User: The target is CTO1 family protein C17G9.12c from Schizosaccharomyces pombe.

Target sequence: MLYIVDFDETITTYDTIHLLAEAVNKPEEWSVISDKYWQEYLAWREALPHSTTLTSYLPLLGGSRYLEEASIKRIEKSQYFSGLSEGALDNIVQLITLRAGFVEFINALVPDLRVSKTIFHVLSVNWSARVIEQTLLHHTDLTADLLCVHANDFDFDTSTNTTNGRILARNASSLLMNSTDKVREFRRIVQTDAVSSPLNVVYIGDSPTDFGCLQISPISILMRSNQKYYDILSRFEDVQLVDISEFPVQKAVPGKKIIYTCSDWCAIQKAFLA

Starting nanobody, numbered sequentially: QWQLVESGGGLVQAGGSLRLSCTASGFTFSNYAMAWYRQTAGNEREWVAFIGTAGDTTYADSVKGRFTISRDNAKNTVYLQMNSLKPEDTAVYYCATHRYYGSGSYFDYWGQGTPVTVSS

All structures and shifts in binding here are computed predictions, not measurements.

What happens with A to G at position 35, D to K at position 61 and Y to W at position 101?

Model: Binder A35 rests on target W38, D61 lies near the target's similarly charged E46, and Y101 touches target H18 and W30. Predicted binding is essentially unchanged, so the starting design remains the parent. K61 hydrogen-bonds through backbone with target E46, and the larger W101 also reaches target A21 and E22. Contacts lost with target D35, W38 and Q39 may offset this.

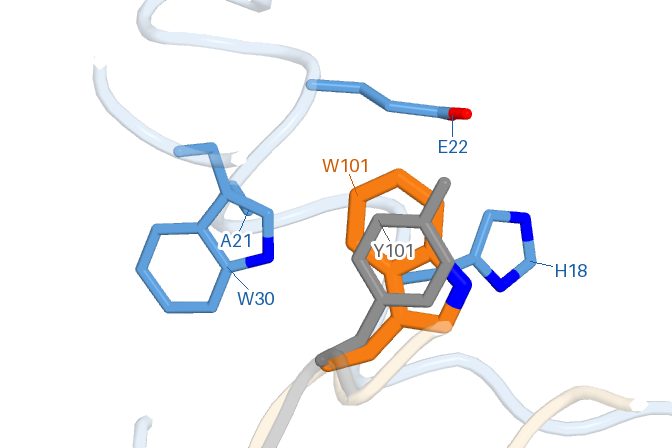
Y to W at position 101, with the old side chain gray, the new one orange and target H18, A21, E22 and W30 blue. Each close-up shows one of several predicted models, with close polar atoms joined by dashes; the text goes by what most predictions agree on, which may be fewer bonds.

User: What about S to P at position 103 and F to Y at position 107?

Model: In CDR3, S103 hydrogen-bonds to target E68 and touches V125 and M177, while F107 lies against target D15 and H18. The pair is predicted to boost binding and enters the parent. P103 nestles against target E68, V125 and W127, and Y107 hydrogen-bonds to target D15 and H18. Proline's ring may suit that largely nonpolar patch, though either edit could be responsible.

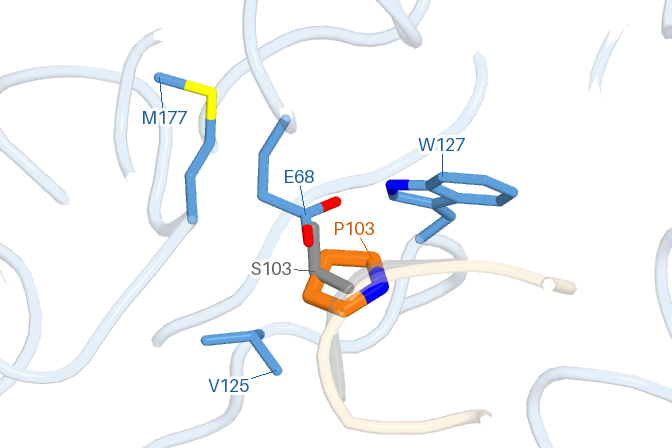
S to P at position 103, beside target E68, V125, W127 and M177.

User: And D to K at position 61, G to N at position 104 and Y to F at position 107?

Model: Binder D61 neighbors target E46, G104 has no stable partner, and Y107 bonds to target D15 and H18. This step is predicted to diminish binding, so the parent stays. The binder shifts: N104 hydrogen-bonds to target S207 and T209, and F107 moves to target W38 and L42. Replacing a flexible glycine may reshape the loop.

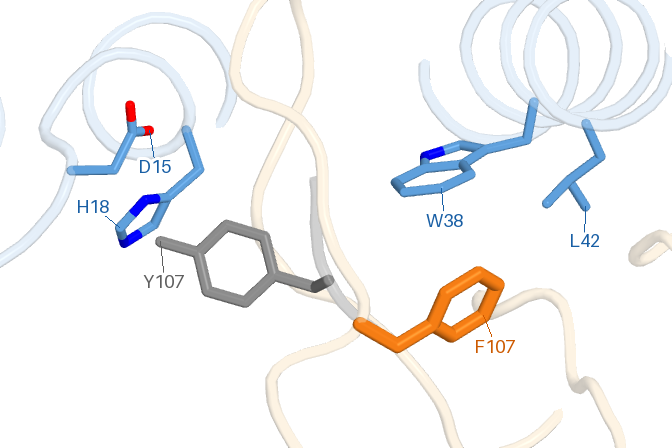
Y to F at position 107, with target D15, H18, W38 and L42.

User: How about G to N at position 52, T to D at position 53 and Y to S at position 100?

Model: In CDR2, G52 grazes target D35 and T53 hydrogen-bonds to it. In CDR3, Y100 bonds to target W30, S34, E68 and S71. The edits are predicted to diminish binding sharply and are dropped. No reliable binding arrangement emerges. Losing the aromatic ring and placing an acid beside target D35 are both plausible causes.

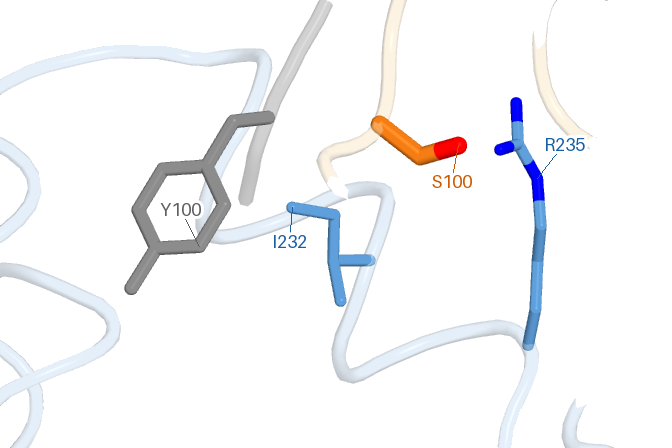
Y to S at position 100, with the old binder overlaid on the new pose, near target I232 and R235.

User: What of T to Y at position 58 and R to Y at position 99?

Model: Binder T58 brushes target Q39, and R99 hydrogen-bonds to target S31 and the backbone of P27. Modelled binding holds level, leaving the parent in place. Y58 bonds to target Q39, and Y99 covers target W30, S31 and S34. Binder F50 and D56 lose their hold on that glutamine, so contacts may simply be traded.

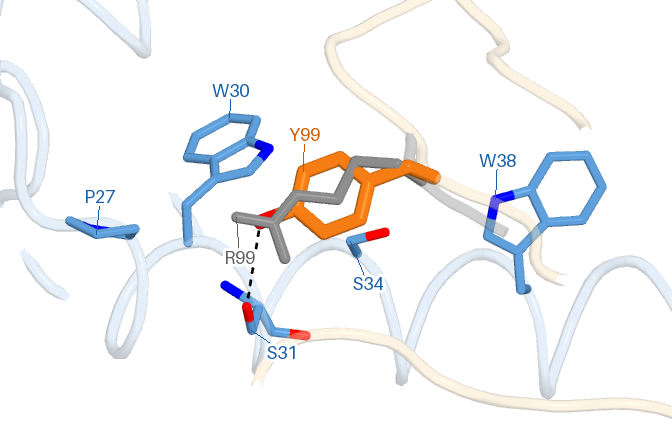
R to Y at position 99, with target P27, W30, S31, S34 and W38.

User: Next, D to K at position 61, Y to F at position 107 and Y to H at position 109?

Model: Binder D61 sits near target E46, Y107 bonds to target D15 and H18, and Y109 makes no lasting contact. Predicted binding hardly moves, and the parent stands. K61 engages target E46, but neither F107 nor H109 holds the target. Relief of charge repulsion may balance the lost hydrogen bonds.

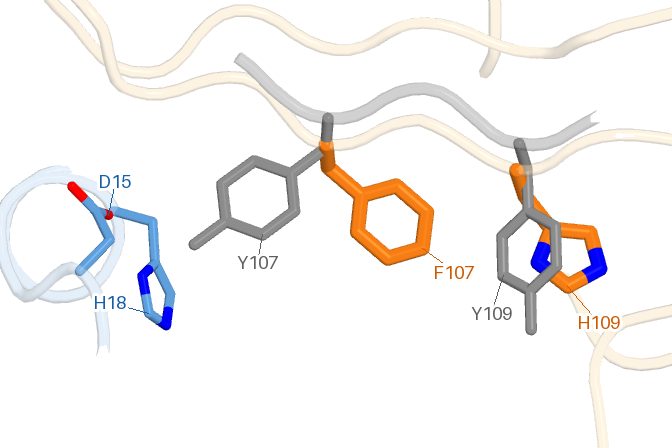
Y to F at position 107 and Y to H at position 109, with target D15 and H18.

User: And A to G at position 35, D to K at position 61 and Y to F at position 107?

Model: In this parent, CDR1's A35 has no regular partner, while D61 and Y107 sit as before. The combination is predicted to boost binding slightly and becomes the parent. G35 makes no stable contact, K61 bonds through backbone with target E46, and F107 rests on target D15 and H18. Removing repulsion may help, but K61 also appears in steps without a gain, so credit is uncertain.

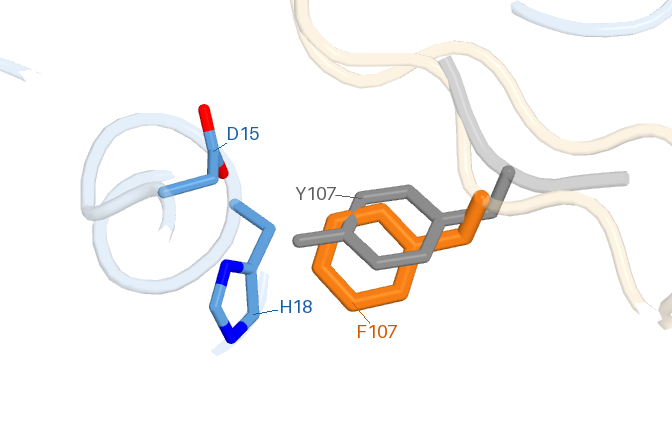
Y to F at position 107, beside target D15 and H18.

User: What about R to D at position 99, Y to V at position 100, G to H at position 102 and P to V at position 103?

Model: Binder R99 bonds to target P27 and S31, and Y100 sits among target W30, S34, Y37, S71 and W127. G102 skims target I17, E68 and W127, and P103 meets target E68, V125 and W127. These edits are predicted to diminish binding greatly and are discarded. The binder cannot be placed with confidence. Both steps that remove Y100 end this way, suggesting an anchor, though neither isolates it.

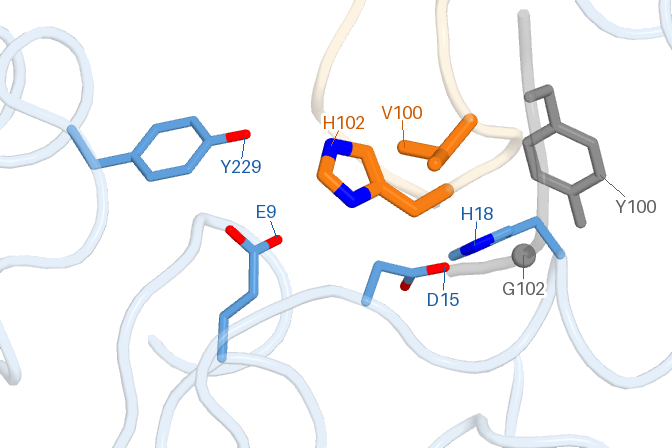
Y to V at position 100 and G to H at position 102, with the old binder overlaid on the new pose, near target E9, D15, H18 and Y229.

User: How do G to S at position 35, Y to H at position 106 and F to Y at position 107 fare?

Model: Binder G35 lacks a steady partner, Y106 bonds to target Y37 and touches W38, and F107 meets target D15 and H18. Together the edits are predicted to diminish binding, so the parent remains. S35 grazes target L42, H106 adds target Y41, and Y107 regains its hydrogen bonds. Binder Y100 loses its bond to target S71 and its packing against W127, which may outweigh those gains.

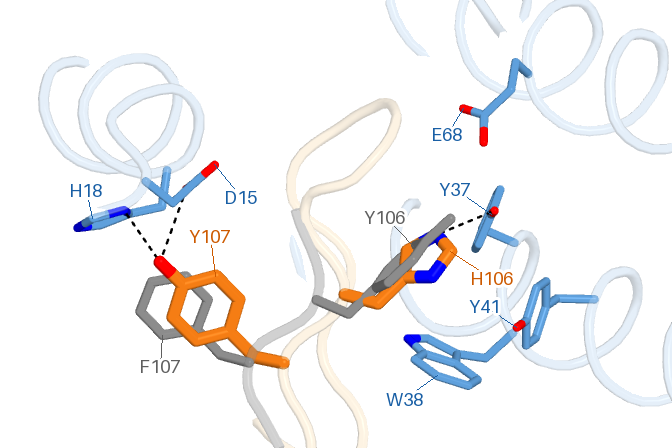
Y to H at position 106 and F to Y at position 107, with target D15, H18, Y37, W38 and Y41.

User: And G to A at position 35 with P to S at position 103?

Model: Binder G35 holds nothing steadily, while P103 lies on target E68, V125 and W127. Reverting both is predicted to diminish binding, and the parent is kept. S103 bonds to the backbone of target M177 but leaves V125 and W127. Since A35 makes no stable contact, lost nonpolar packing is the likelier cause.

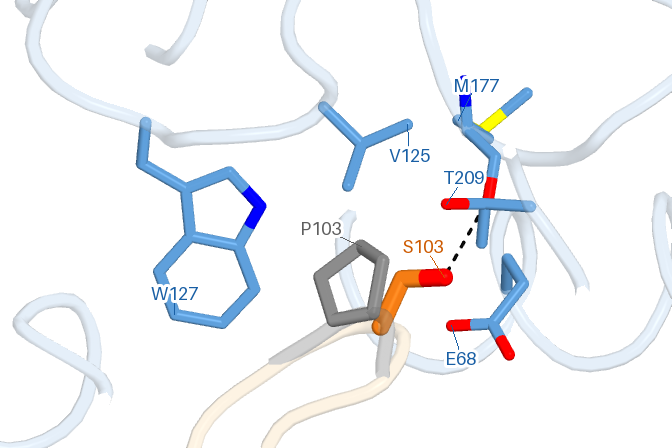
P to S at position 103, with target E68, V125, W127, M177 and T209.

User: What of G to A at position 35, Y to H at position 106 and F to W at position 107?

Model: Binder G35 is unengaged, Y106 touches target Y37 and W38, and F107 touches target D15 and H18. Computed binding stays about the same, so the parent carries on. H106 reaches target Y41, and W107 hydrogen-bonds to target D15. That site seems to tolerate different aromatic rings.

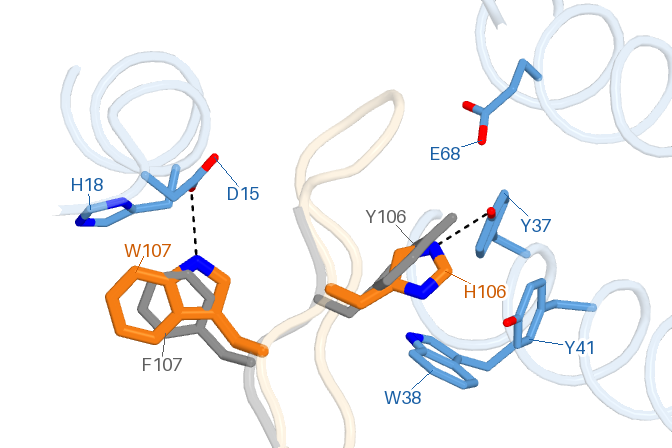
Y to H at position 106 and F to W at position 107, with target D15, H18, Y37, W38 and Y41.

User: How about G to A at position 35, Y to H at position 106, D to Q at position 108 and Y to H at position 109?

Model: Binder G35 and Y109 lack stable contacts, Y106 meets target Y37 and W38, and D108 only brushes that tryptophan. The set is predicted to boost binding slightly, making it the parent. H106 adds target Y41, Q108 and Y100 settle against target W38, and A35 and H109 stay unengaged. Neutral glutamine may suit an aromatic surface better than aspartate, though it is not tested alone.

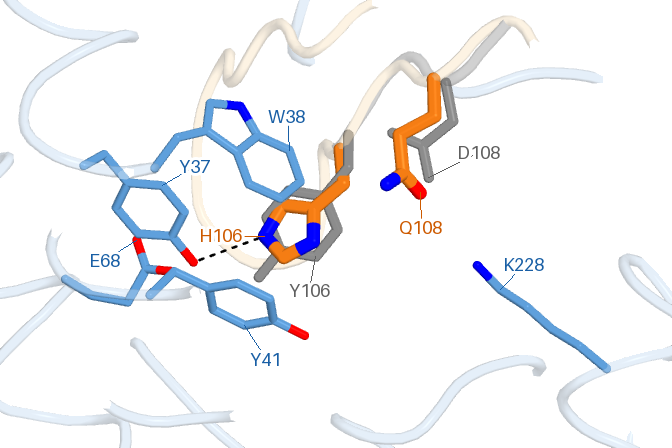
Y to H at position 106 and D to Q at position 108, with target Y37, W38, Y41, E68 and K228.

User: What does F to Y at position 107 do alone?

Model: Binder F107 lies against target D15 and H18. No appreciable change in binding is predicted, so phenylalanine stays. Y107 hydrogen-bonds to target D15, which may only repay the cost of pulling both groups away from water.

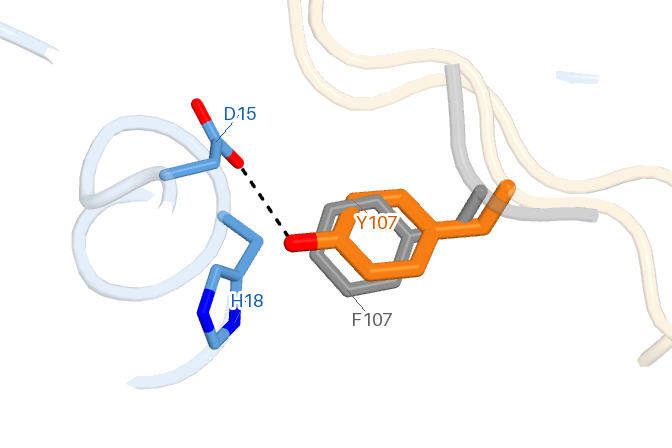
F to Y at position 107, beside target D15 and H18.

User: And H to Y at position 106?

Model: Binder H106 bonds to target Y37 and also touches W38 and Y41. Predicted binding is much the same, and histidine stays. Y106 keeps only target W38, so the contacts do not explain the tie.

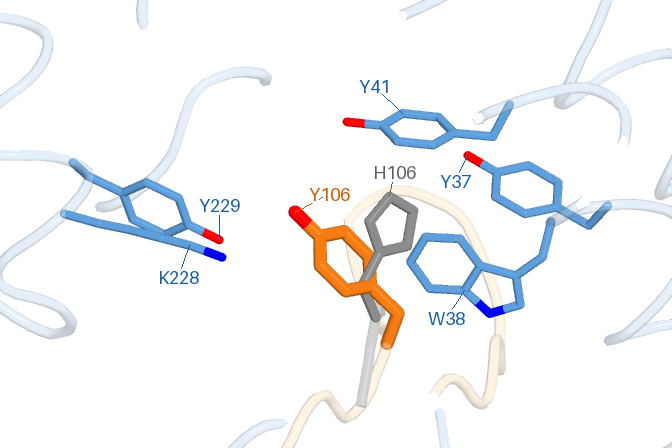
H to Y at position 106, with target Y37, W38, Y41, K228 and Y229.

User: Which design comes out best, and what does this target want?

Model: The parent from step twelve is best, with a confidently modelled interface. Its K61, P103, H106, Q108 and H109 are together predicted to boost binding greatly over the start.

Final sequence: QWQLVESGGGLVQAGGSLRLSCTASGFTFSNYAMAWYRQTAGNEREWVAFIGTAGDTTYAKSVKGRFTISRDNAKNTVYLQMNSLKPEDTAVYYCATHRYYGPGSHFQHWGQGTPVTVSS

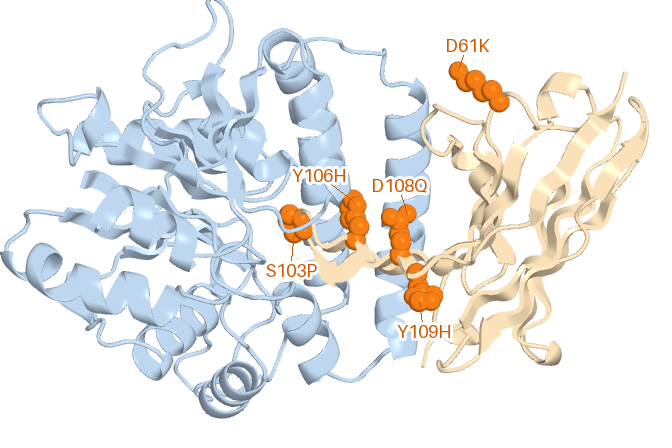
The final complex, with the target pale blue, the binder pale orange and side chains differing from the start as orange spheres.

The predictions favor an interface carried by CDR3, with tyrosine at position 100 packing and hydrogen-bonding around target S34, Y37, E68 and S71, and proline at 103 against target V125 and W127. They accept histidine or tyrosine at 106 and several aromatics at 107, where extra hydrogen bonds bring no clear gain. More tentatively, they favor neutral glutamine at 108 beside target W38 and lysine over aspartate at framework position 61 near target E46. Binder W47, F50 and T53 supply supporting contacts along the target helix from D35 to E46.

The predictions disfavor combinations that shrink binder Y100, put acids at 53 or 99, or replace the glycines at 52, 102 or 104, although none of those edits is tested alone.